# Changing a minibinder against an Xre/MbcA/ParS-like antitoxin

The surface this binder covers is made of helices and mixes nonpolar side chains with charged and polar ones. It belongs to an antitoxin Xre/MbcA/ParS-like toxin-binding domain-containing protein from Gammaproteobacteria, and the sequence may be just one domain of that protein.

Target: MEIEMAISDTPPEHIVQSALLQNKAESAVGLKIACRIIQQWGASADQIEQILNLPYDLCQEAIEMAEVSLQPDQLHRIALVLDIHASLRSLFMNPDNVKGFITMQNYNAFFAGQTPLELLASGDMDELIRLKEHLSGLLIS

Starting binder: SALTPEQIATILRIGGDAETKVLRREIVRAEEEGPLSDEAVIDRIVDLAARLLARHNARVAYEAYNQ

The predicted pose of the binder on its target:
């Protein structure tokens, strides 16, 4: 390990947003990976559009894109999806358990009876941030 | 559904040495077995790519924060 950031050293969110996927080629790869992840979660086309704030047709086009220009909001949502997935894979050794977690009603206070997928698909950036931070807390506890 | 050569090159450019070697090995193995049609192999590549991209974003943000 040359550099390893501890979870307590995580930059403030506004700094993360300003540093998102630095160029159009990274954006294209990030988009393709994020779209694949959300599809693996079992999201409908409408849910994918709400999570990423972009047309579903763009996820299909991303397969062959070398570059793409995305809005800062869309880039931030992609970064959050990547972070959430990485956290879930750290929590659940079996990938089937990630889908199980994401699609299962959860009655603890954080989810209030919604599935995590329903929470993410609200279209609200704050809900993606809340889930990312929640999962980060589970990893350090 | 498969990553393009350009997308693979982008991931390899931004990844760390150990993770890049793992990704490169998984891609070569999948191509030797045929096109990337094995969903389990594709899922492993996606998992690794997501981790590499997330760490890349965190590293860039951390460097910007410390300027």
């Amino acid at each position: 390990m040359e550099i390893e950031m501890a979870i307590s050293d995580t930059p403030p969110e506004h700094i993360v947003q300003s540093a998102l996927l630095q160029n159009k080629a990274e954006s294209a790869v990030g988009l393709k990976i994020a779209c694949r992840i959300i599809q693996q979660w079992g999201a409908s086309a409408d849910q994918i559009e709400q999570i990423l704030n972009l047309p579903y047709d763009l996820c299909q086009e991303a397969i062959e894109m070398a570059e793409v220009s995305l809005q800062p909001d869309q880039l931030h949502r992609i970064a959050l999806v990547l972070d959430i997935h990485a956290s879930l894979r750290s929590l659940f050794m079996n990938p089937d358990n990630v889908k199980g977690f994401i699609t299962m009603q959860n009655y603890n206070a954080f989810f209030a009876g919604q599935t995590p997928l329903e929470l993410l698909a609200s279209g609200d950036m704050d809900e993606l941030i809340r889930l990312k931070e929640h999962l980060s807390g589970l990893l350090i506890s | 559904s498969a990553l393009t050569p350009e997308q693979i090159a982008t991931i390899l450019r931004i990844g760390g040495d150990a993770e890049t070697k793992v990704l490169r090995r998984e891609i070569v193995r999948a191509e030797e077995e045929g096109p990337l049609s094995d969903e389990a192999v594709i899922d492993r590549i996606v998992d690794l790519a997501a981790r590499l991209l997330a760490r890349h974003n965190a590293r860039v943000a951390y460097e910007a924060y410390n300027q």

Nothing here is measured in a lab: the structures are computed, and each effect is called from a predicted interface. The binder has 67 residues and three helices, and at the outset it cannot be placed on the target with confidence. Each variant is made from the best design so far, the parent, and compared with it.

## L3E, A58L and R59L

Under L3E, A58L and R59L, predicted affinity for the target goes down. The changes put a charge in the binder's opening loop and two leucines on helix 3. Neither design has a reliable placement, so contacts cannot explain the drop. The starting design remains the parent.

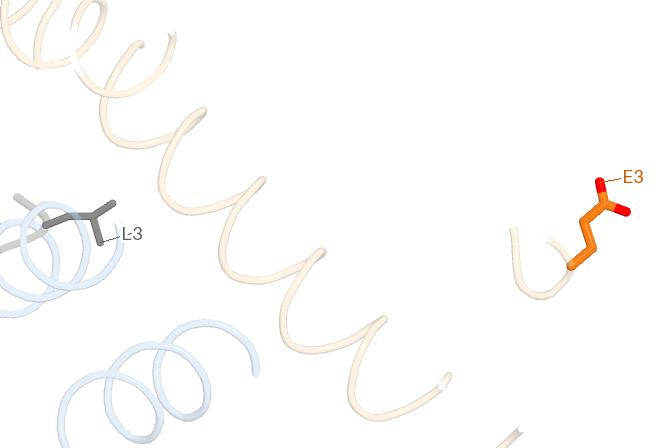
L3E, with the old binder laid onto the new pose and no target residue near enough to draw; close-ups show old side chains in gray, new ones in orange and target residues in blue. Dashes in these pictures mark polar contacts in a single prediction; the text goes by what most predictions agree on, which may be fewer bonds.

## Q7Y

All told, the Q7Y variant is predicted to bind the target about as well as the parent. An aromatic ring replaces an amide on helix 1, but the placement stays uncertain, and the change is not kept.

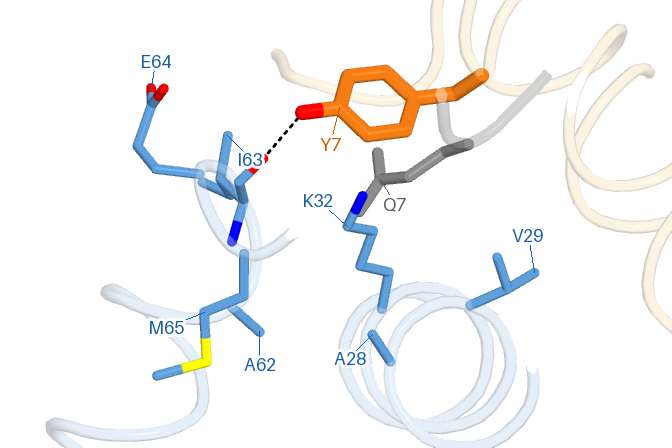
Q7Y among target residues including V29, K32 and I63.

## A50G

Variant A50G, set against the target: a predicted gain in affinity. Removing one methyl group from helix 3 gives a design that docks with confidence, its G50 just grazing target I33, I37, L82 and H85. Glycine usually costs helix stability, but here it plausibly lets the helix settle close to a largely nonpolar patch. This becomes the parent.

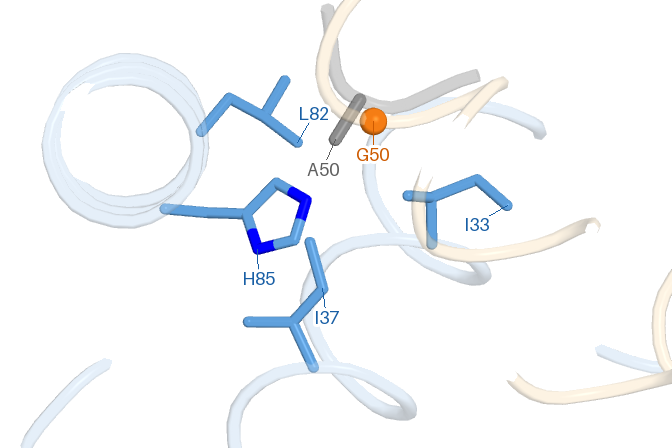
A50G with target I33, I37, L82 and H85.

## A2Q, D43K and G50Q

Under A2Q, D43K and G50Q, predicted affinity falls steeply, and the variant is discarded. In the parent, the backbone of loop residue A2 hydrogen-bonds to target K32, and D43 on helix 3 lies against target Q40 and hydrogen-bonds to it. The variant has no dependable placement. Bulk at position 50 is a suspect, as is a lysine near target R36, but their effects cannot be separated.

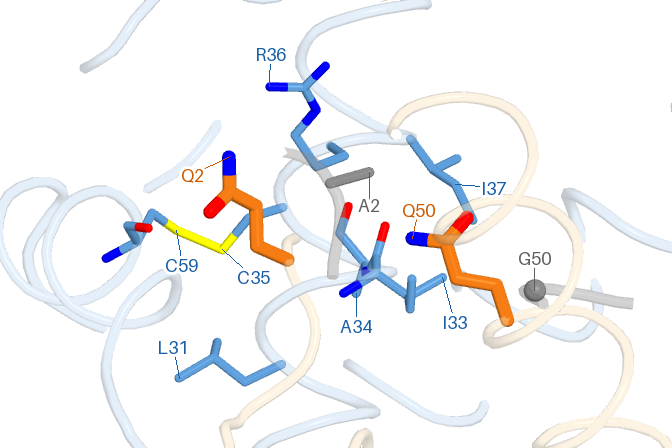
G50Q and A2Q, laid onto the earlier design's pose, with target residues including I33, R36 and I37.

## Y65R

All told, the Y65R variant is predicted to bind more weakly. Near the end of helix 3, the parent's Y65 rests against target D9, T10, P11, P12 and I15. With arginine, the docking becomes uncertain. Aromatic rings pair well with prolines, and this parent may rely on that support. It keeps its tyrosine.

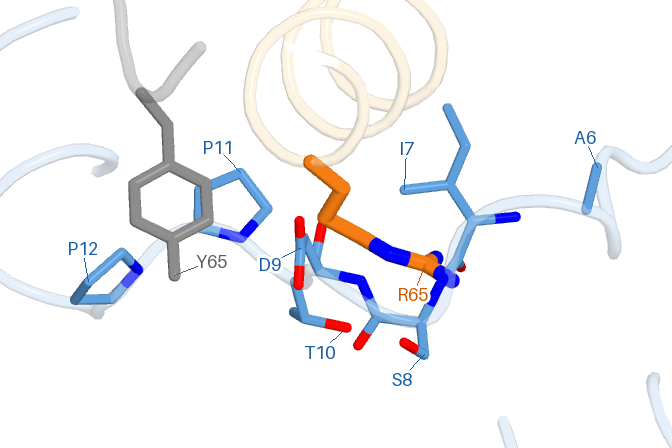
Y65R, laid onto the earlier design's pose, with target residues including D9, T10, P11 and P12.

## D47S and N66Q

Variant D47S with N66Q: a large loss in predicted affinity. Both lie on helix 3. The parent's D47 nestles against target H85 and R89, hydrogen-bonding to the first and forming a salt bridge with the second, whereas N66 only brushes target D9. Serine is short and uncharged, so D47S is the likelier reason the pose becomes unreliable, though it is not tested alone. Neither change is kept.

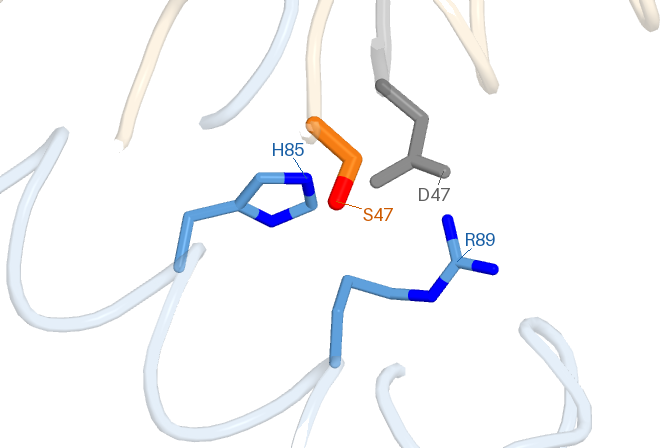
D47S with target H85 and R89.

## E6G, I42L, A64Y and Y65V

Under E6G, I42L, A64Y and Y65V, predicted affinity drops. In the parent, E6 on helix 1 skims target A66, while I42 and A64 on helix 3 skim target R36 and I15, respectively. The variant cannot be placed securely. Losing the ring of Y65 may matter, but so may a helix-loosening glycine. The parent stands.

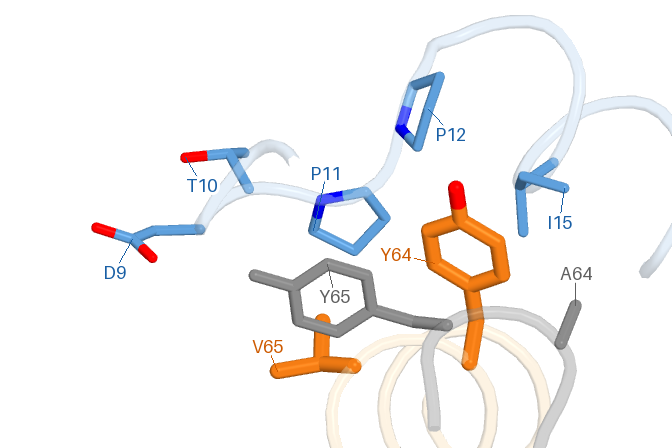
Y65V and A64Y with target D9, T10, P11, P12 and I15.

## E39A

All told, the E39A variant is predicted to bind more strongly, and it becomes the parent. E39 on helix 3 forms a salt bridge with target R36, and alanine makes no lasting contact. Elsewhere, the backbone of binder S1 gains a hydrogen bond to that arginine, and binder Q7 shifts its hydrogen bond from the backbone of target M65 to that of I63. Binder Q7 and T10 also lose their packing against target V29 and E26, respectively. The rearrangement may explain the gain; a salt bridge is not automatically worth keeping.

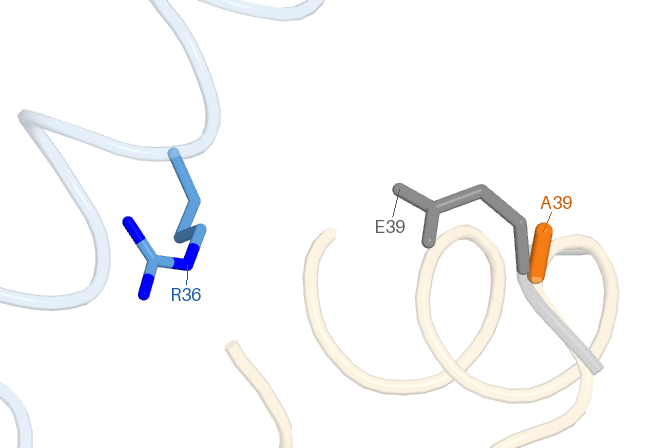
E39A with target R36.

## L3G, G50Q, N57Q and Y62K

Variant L3G, G50Q, N57Q and Y62K: a large predicted loss in affinity. The parent's loop residue L3 leans on target K32 and I33; on helix 3, N57 meets target A19 and L20, and Y62 grazes target P11. No trustworthy pose survives. Stripping the leucine and crowding position 50 are both plausible causes, and the set is dropped.

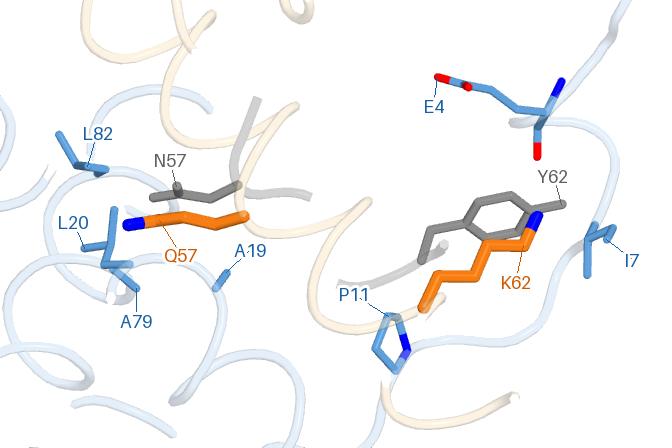
N57Q and Y62K, laid onto the earlier design's pose, with target residues including P11, A19 and L20.

## A2P and I42D

Under A2P and I42D, predicted affinity goes up, and both changes are carried forward. Proline preserves the loop's backbone hydrogen bond to target K32. On helix 3, I42 has no persistent contact, but D42 forms a salt bridge with target R36. Binder S1 also gains hydrogen bonds to target K32 and E64, and binder Q7 regains its packing against target V29. Either the new charge pair or a stiffer loop could be responsible.

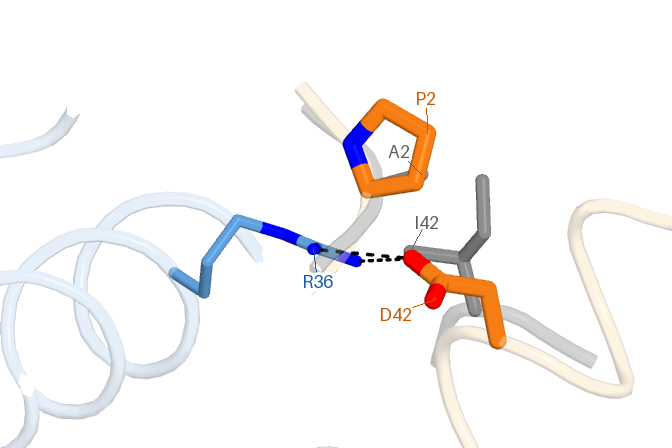
A2P and I42D with target R36.

## I11E

All told, the I11E variant is predicted to bind far more weakly and is rejected. I11 on helix 1 sits against target V29; with glutamate, the binder has no secure placement. The likely problem is the cost of taking a charge out of water and pressing it against a nonpolar side chain.

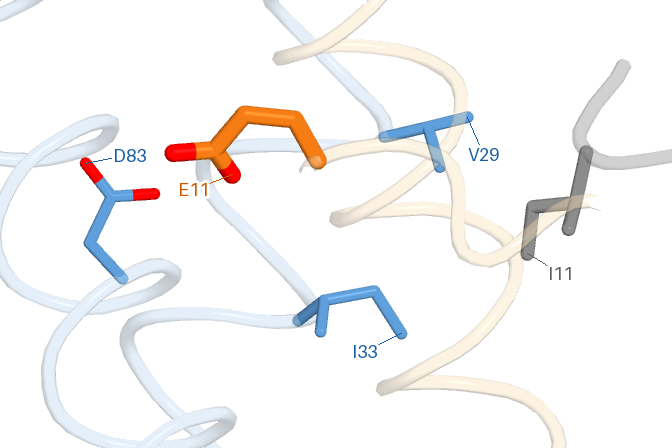
I11E, laid onto the earlier design's pose, with target V29, I33 and D83.

## I14T

Variant I14T, set against the target: a large loss in predicted affinity. One turn further along helix 1, I14 lies against target E26. Even glutamate has a nonpolar stem, and the smaller, more polar threonine may cover it poorly or weaken the binder's own packing. The docking becomes uncertain, and I14 stays.

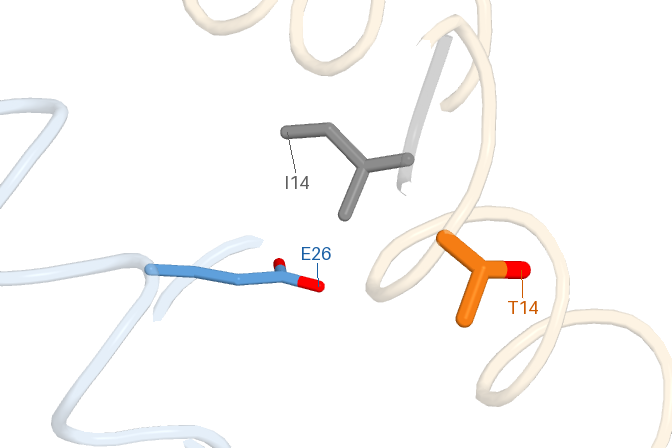
I14T, laid onto the earlier design's pose, with target E26.

## Q7E and N57R

Under Q7E and N57R, predicted affinity goes down. On helix 1, E7 keeps the glutamine's packing with target V29 and K32, but trades hydrogen bonds to K32 and the I63 backbone for a salt bridge with K32. On helix 3, N57 only skims the target, whereas R57 presses against target L20 and A79 and pairs with D83. Binder A49, meanwhile, loses contact with target I33. Despite the new salt bridges, the parent stays ahead.

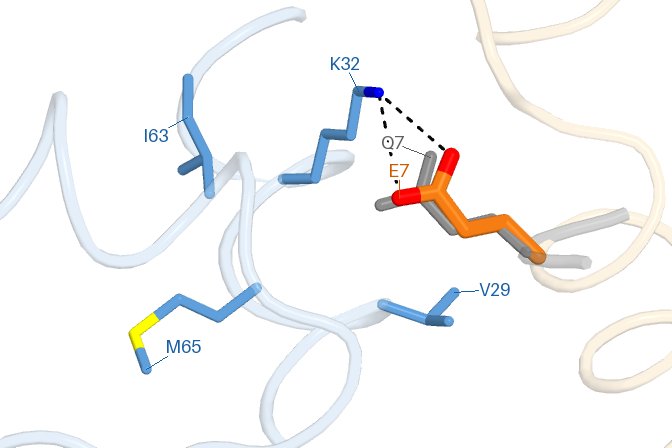
Q7E with target V29, K32, I63 and M65.

## Q7E, A18P and P35S

All told, the variant with Q7E, A18P and P35S is predicted to bind more strongly, and it becomes the parent. E7 makes the same trade as before, forming a salt bridge with target K32. Position 18 on helix 2 and position 35 in a loop have no regular target contact before or after, though they could affect the binder's shape. The comparison casts suspicion on N57R in the previous variant, without showing that Q7E itself helps.

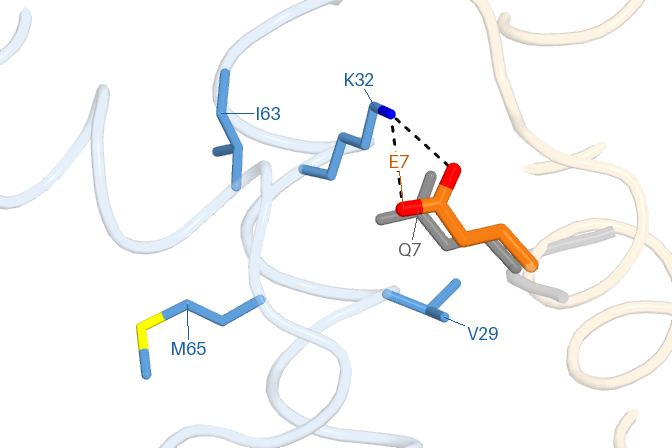
Q7E beside target V29, K32, I63 and M65.

## L3F, E31A and G50A

Variant L3F, E31A and G50A: a large predicted loss in affinity. F3 and A50 touch the same target residues as their predecessors, and position 31 on helix 2 stays out of contact. Yet binder S1 loses its hydrogen bonds to target K32 and E64, and binder V46 leaves target I33, while binder A61 gains contact with target I15. Extra bulk at 3 or 50 may nudge the binder out of its seat. None of the changes is kept.

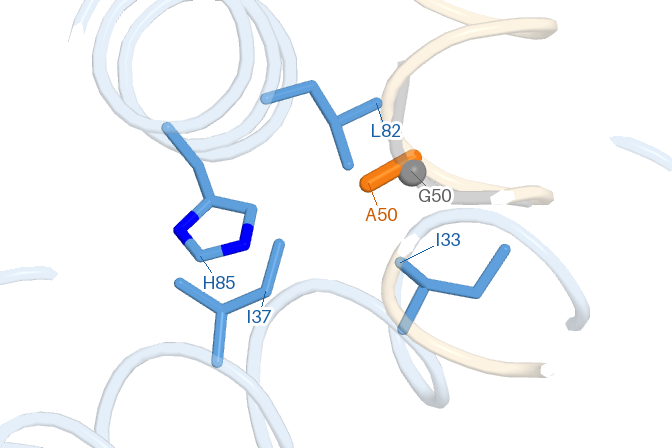
G50A with target I33, I37, L82 and H85.

## L3I, I11L and R55K

Under L3I, I11L and R55K, predicted affinity rises, and all three are retained. I3 still rests against target K32 and I33, L11 still meets target V29, and position 55 on helix 3 has no sustained contact either way. The unchanged partners do not explain the gain, although these conservative swaps may refine the fit.

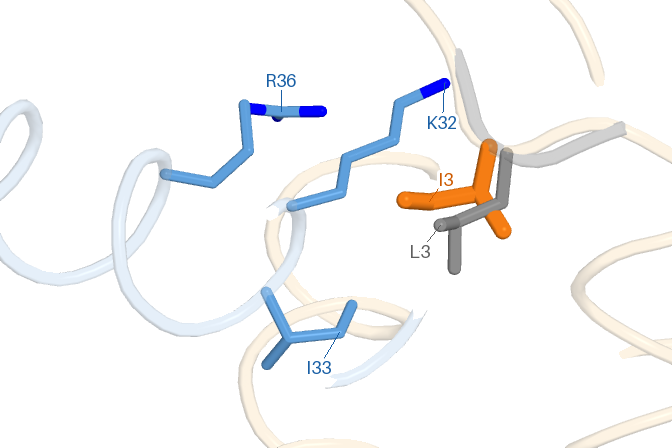
L3I with target K32, I33 and R36.

## G16S, L23Y, R25E and Y65R

All told, the variant with G16S, L23Y, R25E and Y65R is predicted to bind more strongly, and it becomes the parent. Loop position 16 and helix 2 positions 23 and 25 make no stable target contact in either design. R65 gives up the tyrosine's packing against target P11, P12 and I15. Binder T10 regains target E26, but binder V46, H56 and V60 lose contacts with target I33, E26 and Q22, respectively.

These contacts do not account for the gain. Y65R alone was unfavorable earlier, so either its companions compensate or the interface no longer depends on the tyrosine.

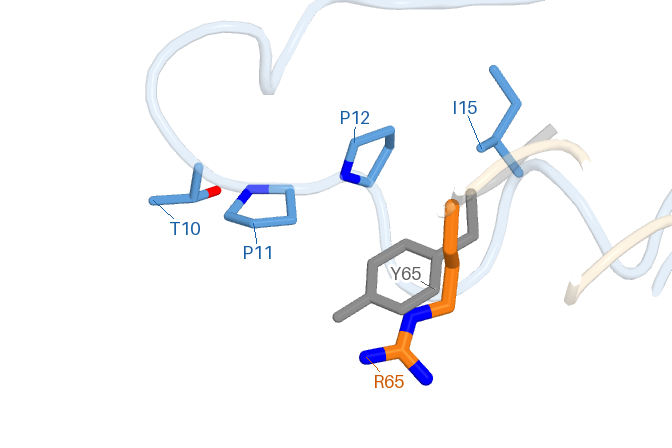
Y65R with target T10, P11, P12 and I15.

## S1V, E7Q, D43E and R51L

Variant S1V, E7Q, D43E and R51L: a large loss in predicted affinity. At the binder's N-terminus, V1 loses the serine's hydrogen bonds to target K32, E64 and R36, and Q7 no longer holds target V29 or K32. On helix 3, D43 pairs with target R36 and hydrogen-bonds to Q40, whereas the longer E43 merely brushes Q40. L51 removes a like-charge encounter with target R89, but also the packing against A86 and R89.

The pose shifts, and new contacts, including a salt bridge from binder R13 to target E26, evidently do not compensate. No single change can be blamed, and the parent stands.

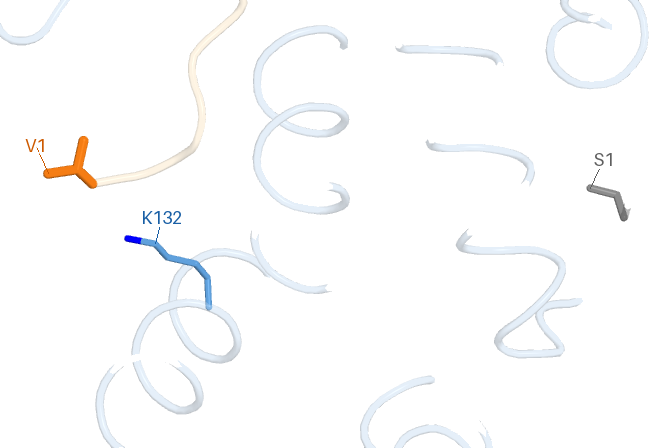
S1V, with the old binder laid onto the new pose, and target K132.

## D42L

Under D42L, predicted affinity falls sharply, and D42 stays. Leucine cannot make this helix 3 position's salt bridge with target R36, and the placement becomes unreliable. Earlier parents docked with isoleucine here, so the design seems to have grown dependent on the aspartate.

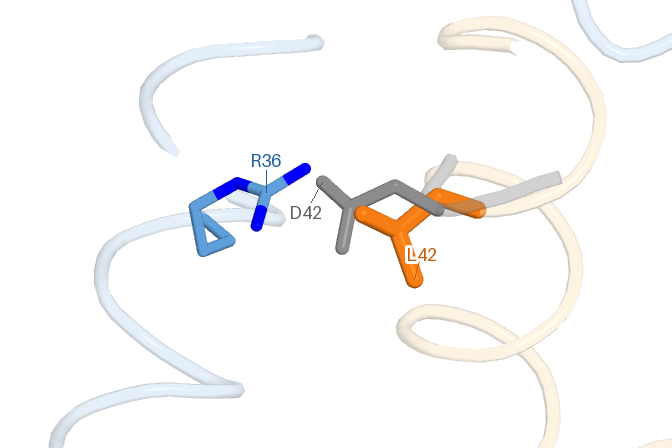
D42L, laid onto the earlier design's pose, with target R36.

## What this target wants from a binder

The best design is the one made by G16S, L23Y, R25E and Y65R. It also carries A2P, L3I, Q7E, I11L, A18P, P35S, E39A, I42D, A50G and R55K. Its interface is confidently modelled, and its predicted binding is far stronger than the starting design's.

Final binder: SPITPEEIATLLRIGSDPETKVYREEIVRAEEEGSLSDAAVDDRIVDLAGRLLAKHNARVAYEARNQ

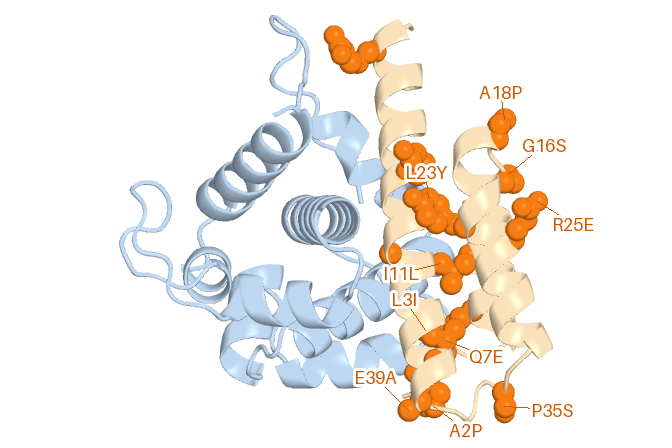
The whole final complex, with the target in pale blue, the binder in pale orange and side chains that differ from the start as orange spheres.

The predictions favor a closely fitting nonpolar center. Binder helix 3 lays A49, L53 and A54 over target I33 and L82, with glycine at 50; every variant that enlarges that glycine fares much worse, though always alongside other changes. Helix 1 does well with isoleucine or leucine at 11, against target V29, and isoleucine at 14, against target E26.

Around that center, the predictions favor acids facing the target's basic residues: binder D42 and D43 at R36, D47 at H85 and R89, and E7 at K32. Of these, only D42 is tested alone. In the opening loop, the favored arrangement has S1 and the P2 backbone supplying hydrogen bonds, with an aliphatic side chain at 3.

The modelled results argue against a charge at 11, a small polar residue at 14, bulk at 50 and loss of the acid at 42 or 47. They also caution against adding salt bridges for their own sake, since removing the one at 39 improves predicted binding and the variant that adds one at 57 falls behind.